Student: One phenylalanine on the target, Mediator subunit 21 from Didymosphaeriaceae, meets three aromatic side chains of a 94-residue minibinder.
The target is: MAPPPVFRGETTLTTIQTIDQLTTRVHELFQQAFDLYHDSKHAIVASERENASLQLRVLSETLQKDIAGQQEVSASLNVTDVAEVHVTAGYTKDEAVIRAKEDLAGLSRRIETIERLISKIVAEMVYGNFSQ
The starting binder is: SDIEDLIDLIEKLEKNVGASSKTLIKAAKKAAKKLKKAEKKHKKSKKKSKKSTIKLAAAKKRLFKVMFPVILQMVDNDQADDAERVFSIVQKVF

A model of the two together, with the target as the first chain:
Amino acid sequence: MAPPPVFRGETTLTTIQTIDQLTTRVHELFQQAFDLYHDSKHAIVASERENASLQLRVLSETLQKDIAGQQEVSASLNVTDVAEVHVTAGYTKDEAVIRAKEDLAGLSRRIETIERLISKIVAEMVYGNFSQ
Amino acid sequence: SDIEDLIDLIEKLEKNVGASSKTLIKAAKKAAKKLKKAEKKHKKSKKKSKKSTIKLAAAKKRLFKVMFPVILQMVDNDQADDAERVFSIVQKVF
């Protein structure tokens, strides 16, 4: 028996689920980075500030890798495949294309925004003076 | 001042937020106003006492804690310009 016709929506849905999982992990790590950023500036004990700064540097590297991984998986999506998911959900072909374009553009903007916010923290850590 | 700019921005967001975000925005406004008060008290302290310094740090930590979900919600709602503006002001307040 030939394999069933590939419904690209099923593969696309699996890819979207992977992207959602990666995005959730990025959000969790960004929360931790945000907390470490505060402690690197304002913890009362100097050794705690230094430890928070070290942890933030390590965490920021993990975040950058996870963001790049999410972007790589997201780049495998195209408008046609995402639109087919929307057609299956009951949208017209024209509506589905519009929604797919919005989904992909929004996905890209959201992760790029997080990347820019992390870059601001990293830039302050590298070029700023936490001891000022 | 940077904290006054943040309070003004939060108040603008409050007018444009849906019901699901109102609790977050109210918590953010309360934390920002508490930080403003803590900054004023710390500035007036002649000794910059350990207690005043600890209270200021605690108010900043609370503001950070309540502002993160606001920023993330803006990112998730495709309000990237607003999220970055809020983040920049929070960064300056620290």
How should I read the outcomes?

Tutor: Every structure and change in binding here is predicted, and none is measured. That phenylalanine is the target's Phe34. Each variant is made from, and compared with, the best design so far. Swapped residues are always the binder's, and the residues they touch are the target's.

Student: Val75 packs against Arg110, Thr113 and Ile114. Does valine 75 to arginine weaken or strengthen the predicted grip?

Tutor: It weakens it greatly, leaving no reliable pose. A long, positive side chain probably fits poorly beside Arg110.

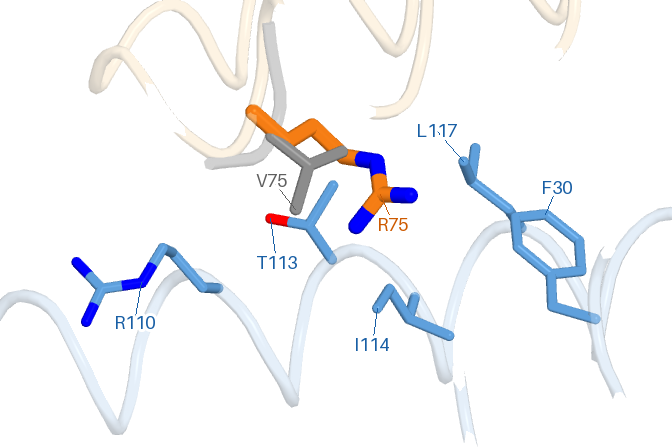
Valine 75 to arginine, overlaid on the earlier pose near Arg110, Thr113 and Ile114, with the old side chain gray, the new orange and target residues blue. Throughout, dashed lines are the polar contacts of just the one model drawn; the text goes by what most predictions agree on, which may be fewer bonds.

Student: Ile71 only grazes Phe34 and Leu117. Is isoleucine 71 to arginine an upgrade?

Tutor: No, it is a large predicted downgrade, and the binder cannot be placed with confidence. Even a lightly touching position may be too oily for a charge.

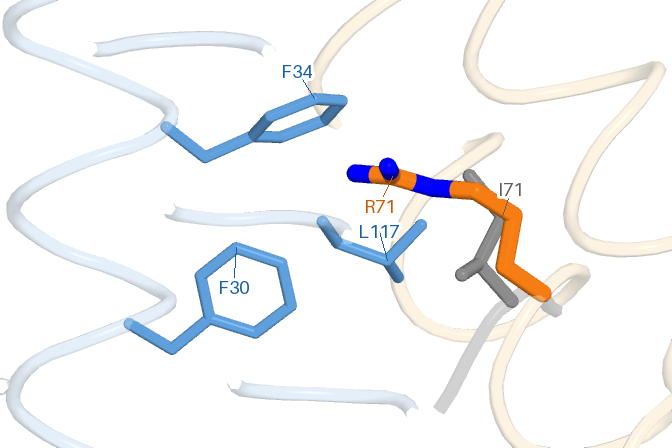
Isoleucine 71 to arginine, overlaid on the earlier pose near Phe30, Phe34 and Leu117.

Student: Phe68 lies against Phe30, Gln31 and Phe34. Is complex formation favoured by phenylalanine 68 to tryptophan?

Tutor: It is predicted to be about unaffected, so the phenylalanine stays. Tryptophan keeps Phe30 and Gln31 but loses Phe34, and hydrogen bonds to Lys120 and Tyr37 disappear elsewhere. The larger ring seems tolerated without adding anything.

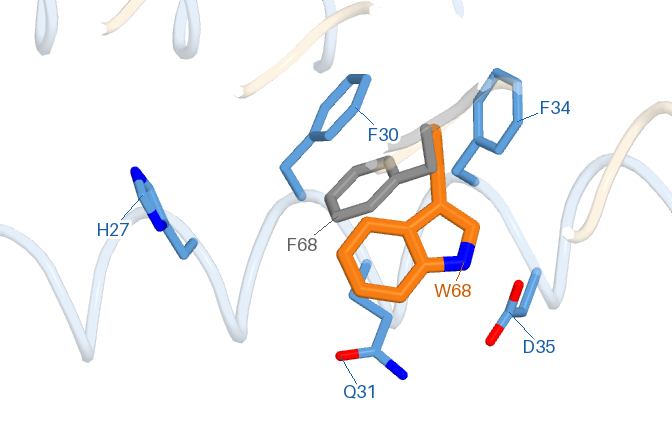
Phenylalanine 68 to tryptophan, with Phe30, Gln31 and Phe34.

Student: Glu84 packs on Arg116 and forms a salt bridge with it. Does glutamate 84 to arginine damage binding?

Tutor: It does; predicted binding suffers badly, with no dependable pose. Reversing the charge likely turns attraction to Arg116 into repulsion.

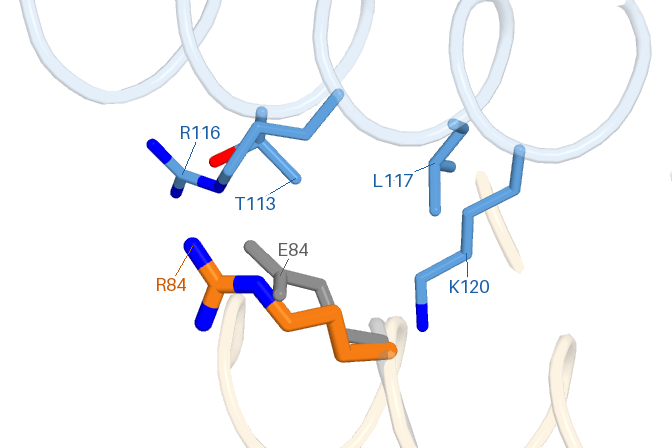
Glutamate 84 to arginine, overlaid on the earlier pose near Arg116 and Lys120.

Student: Phe87 nestles among Phe34, Leu117, Lys120 and Ile121. Does phenylalanine 87 to tryptophan improve binding, or is it a liability?

Tutor: It is a predicted liability, and the pose becomes uncertain. The double ring may be too broad for this space.

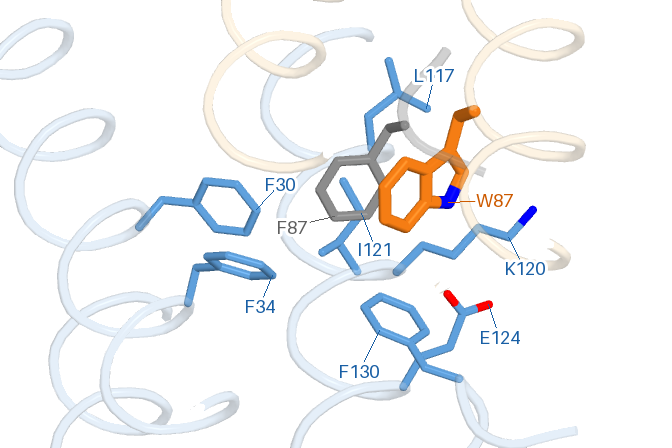
Phenylalanine 87 to tryptophan, with Phe34, Leu117, Lys120 and Ile121.

Student: Asp78 pairs with Arg109, and Phe94 rests on His38 and His42. What happens to the grip with aspartate 78 to asparagine, phenylalanine 87 to arginine and phenylalanine 94 to tyrosine together?

Tutor: The modelled grip weakens, and no trustworthy pose emerges. Losing a salt bridge or putting charge among hydrophobic residues could each hurt, but the swaps cannot be separated.

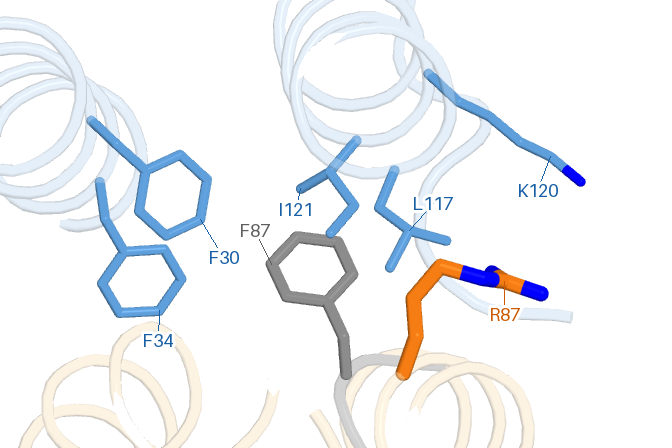
Phenylalanine 87 to arginine, with Phe34, Leu117, Lys120 and Ile121.

Student: Back at Val75, beside Arg110, Thr113 and Ile114, is valine 75 to aspartate an upgrade?

Tutor: No, it is a steep predicted downgrade, without a convincing pose. Despite the nearby arginine, this spot seems to want nonpolar packing, and burying either charge would cost favourable contact with water.

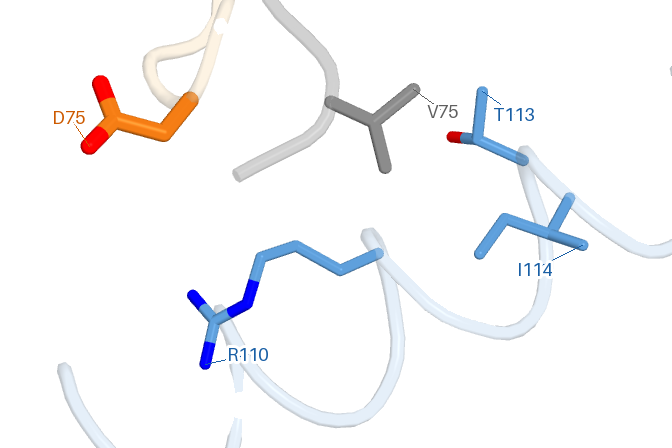
Valine 75 to aspartate, overlaid on the earlier pose near Arg110, Thr113 and Ile114.

Student: Against those same three residues, is the complex favoured or disfavoured by valine 75 to phenylalanine?

Tutor: Strongly disfavoured in the prediction, again with no reliable placement. Being hydrophobic is apparently not enough. Together, the three swaps suggest a snug space for a small, nonpolar side chain.

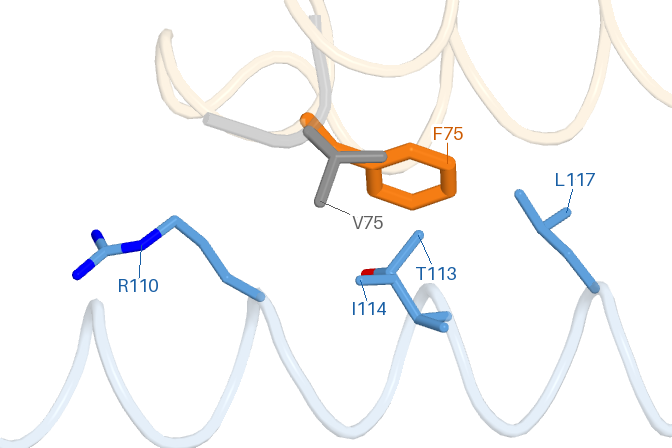
Valine 75 to phenylalanine, overlaid on the earlier pose near Arg110, Thr113, Ile114 and Leu117.

Student: Leu72 touches His27. Does leucine 72 to isoleucine damage binding?

Tutor: It doesn't; predicted binding improves, and this becomes the best design so far. Isoleucine keeps His27 and also reaches Phe30. Branching closer to the backbone may bring the same amount of hydrocarbon against that ring.

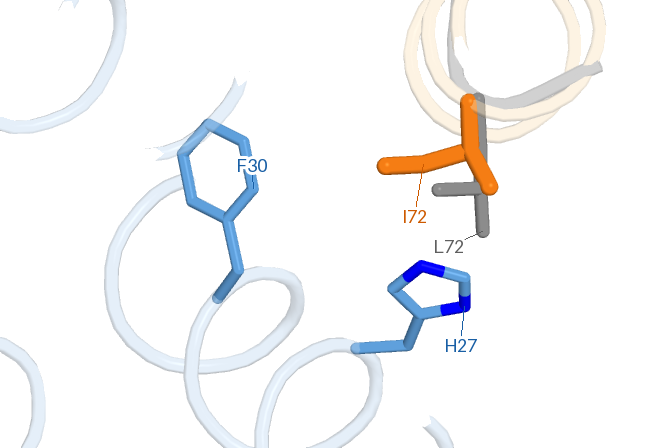
Leucine 72 to isoleucine, with His27 and Phe30.

Student: Ala57 sits against Ile44, in a target loop. Does alanine 57 to tryptophan help, or is it a liability?

Tutor: It is a major predicted liability. The binder adopts a different pose, with the tryptophan on Phe34 and His38. The bulky ring probably cannot fit the original arrangement, and its new contacts do not compensate.

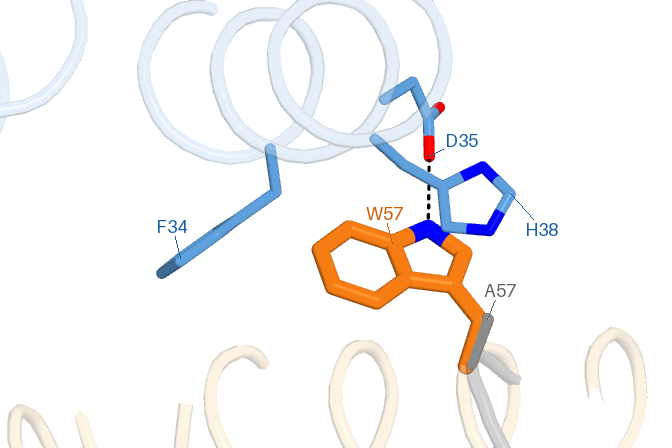
Alanine 57 to tryptophan, with the old binder overlaid on the new pose near Phe34, Asp35 and His38.

Student: Lys60 just brushes His38 and His42. Does lysine 60 to arginine weaken or strengthen the grip?

Tutor: It strengthens the computed grip and is carried forward alongside Ile72. Arginine packs on His42, perhaps because its flat end group lies against a ring better than lysine's tip does.

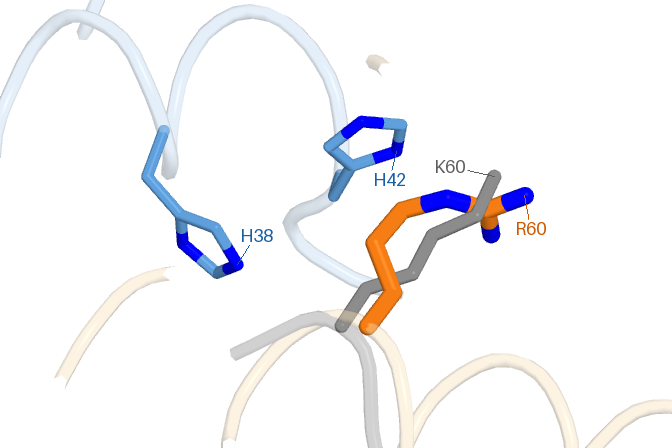
Lysine 60 to arginine, with His38 and His42.

Student: Now Arg60 rests on His42, Glu84 pairs with Arg116 and touches Leu117, and Ser88 skims Lys120. Is combining arginine 60 to asparagine, glutamate 84 to tyrosine and serine 88 to aspartate an upgrade?

Tutor: No, it is a predicted downgrade. Asp88 gains a salt bridge to Lys120, and Tyr84 packs on Thr113, Arg116 and Leu117. However, the Arg116 salt bridge is gone and Asn60 makes no lasting contact. Those losses may outweigh the gains, though no swap can be singled out.

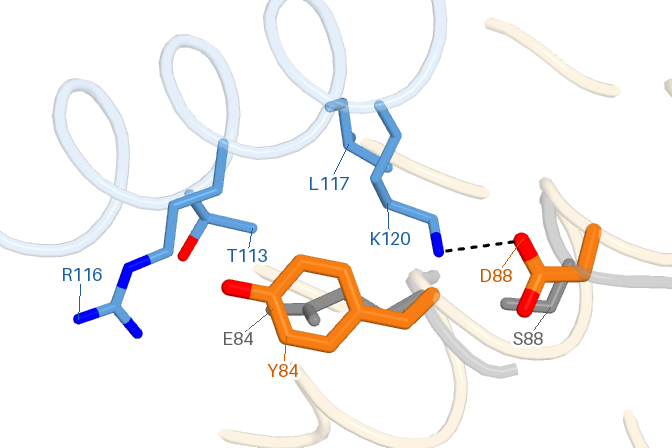
Glutamate 84 to tyrosine and serine 88 to aspartate, with Thr113, Arg116, Leu117 and Lys120.

Student: Arg60 meets His42, Phe68 meets Phe30, Gln31 and Phe34, and Ile72 meets His27 and Phe30. Is the complex favoured by arginine 60 to tyrosine, phenylalanine 68 to tyrosine and isoleucine 72 to serine?

Tutor: It is predicted to be heavily disfavoured. Both tyrosines retain the old contacts, and Tyr68 adds a hydrogen bond to the backbone of His27, but Ser72 hardly reaches its neighbours. Elsewhere, contacts with Leu117 and Met125 appear, while the Arg109 salt bridge and some packing on Arg110 and Thr113 vanish. The swaps may jointly loosen that end of the interface.

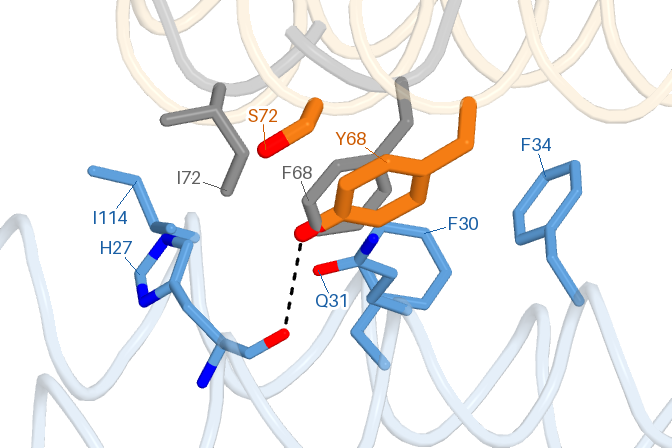
Phenylalanine 68 to tyrosine and isoleucine 72 to serine, with His27, Phe30, Gln31 and Phe34.

Student: Phe64 currently packs on Phe34, Asp35 and His38. Does phenylalanine 64 to histidine damage binding?

Tutor: It does; modelled binding suffers. Histidine keeps those neighbours and adds hydrogen bonds to Asp35 and the backbone of Phe34. Elsewhere, a bond to Lys41 forms, while bonds to His27 and Glu124 and a contact with Phe30 are lost. The new bonds may not repay the loss of a larger, more hydrophobic ring.

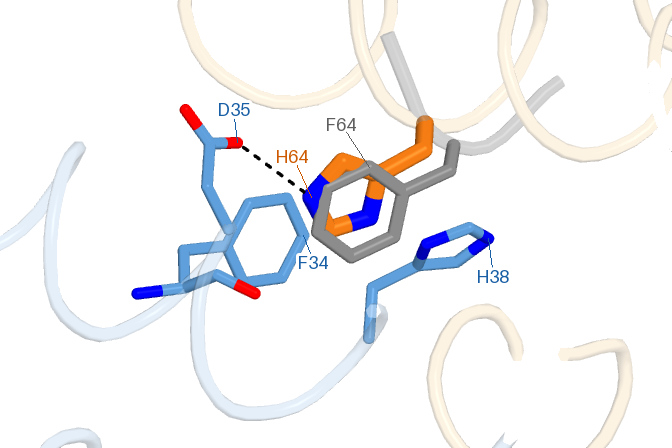
Phenylalanine 64 to histidine, with Phe34, Asp35 and His38.

Student: With Phe64 still in place, Phe87 touches Phe30, Phe34, Leu117, Lys120 and Ile121, and Phe94 now touches Tyr37. Do phenylalanine 64 to tryptophan, phenylalanine 87 to tyrosine and phenylalanine 94 to methionine improve binding, or are they a liability?

Tutor: They improve predicted binding, and all three are kept. Trp64 covers Phe30, Gln31 and Phe34, hydrogen bonding to the backbone of Gln31. Tyr87 keeps its packing except on Ile121 and bonds to the backbone of Leu117. Met94 touches Phe34, and its backbone bonds to His42.

The binder's Lys61 also gains a salt bridge to Asp39, and contacts with Ile44 and His38 appear, though positions 68, 71 and 72 give up some packing. Rings that both pack and hydrogen bond plausibly help, but the credit belongs to the group.

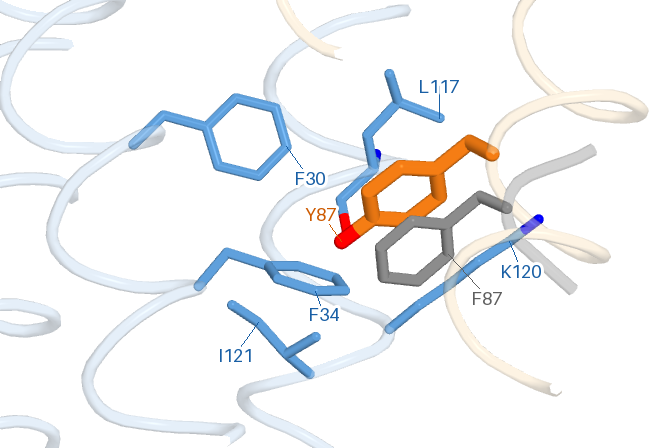
Phenylalanine 87 to tyrosine, with Phe30, Phe34, Leu117, Lys120 and Ile121.

Student: Phe68 now contacts His27, Phe30 and Gln31, Tyr87 sits as you describe, and Gln91 hydrogen bonds to Tyr37 and Glu124. What do phenylalanine 68 to serine, tyrosine 87 to isoleucine and glutamine 91 to tryptophan do to the grip?

Tutor: They sharply weaken the predicted grip, and the pose shifts. Ser68 bonds to Gln31, Ile87 loses Phe34 and the bond to Leu117, and Trp91 spreads over Tyr37, Lys41, Glu124, Met125 and Asn129. The binder's Thr53 and Arg60 lose their packing. Broad contact at the edge may not replace two central rings, although the effects are entangled.

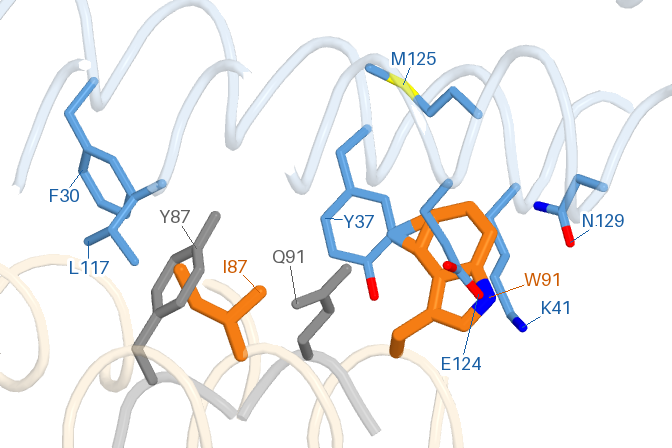
Glutamine 91 to tryptophan and tyrosine 87 to isoleucine, with Phe30, Tyr37, Lys41, Leu117 and Glu124.

Student: Which design is best overall?

Tutor: The one with Arg60, Trp64, Ile72, Tyr87 and Met94. It is predicted to bind far better than the start, with a confidently modelled interface.
Its sequence is: SDIEDLIDLIEKLEKNVGASSKTLIKAAKKAAKKLKKAEKKHKKSKKKSKKSTIKLAAARKRLWKVMFPVIIQMVDNDQADDAERVYSIVQKVM

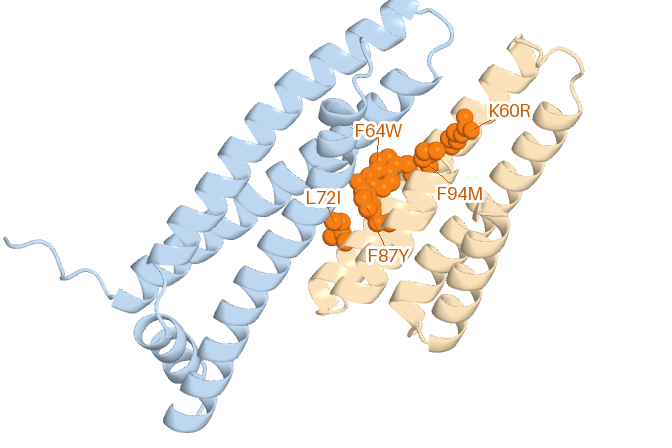
The final complex, with the target pale blue, the binder pale orange and the changed side chains as orange spheres.

Student: So what does this target want from a binder?

Tutor: The predictions favour aromatic rings at binder positions 64, 68 and 87, covering the target's Phe30, Phe34 and Leu117. Tryptophan at 64, tyrosine at 87 and methionine at 94 are supported as a set. Around them, the preference is for nonpolar side chains: valine at 75 against Thr113 and Ile114, and isoleucine at 71 and 72.

At the rim, they favour binder Arg60 against His42. The best design also keeps Asp78 and Glu84 facing the target's Arg109 and Arg116, Lys61 facing Asp39, and Gln91 bonding to Tyr37 and Glu124.

They argue against charge or bulk at 75, arginine at 71 or 84, tryptophan at 57 or 87, and trading the hydrophobic ring at 64 for a smaller polar one.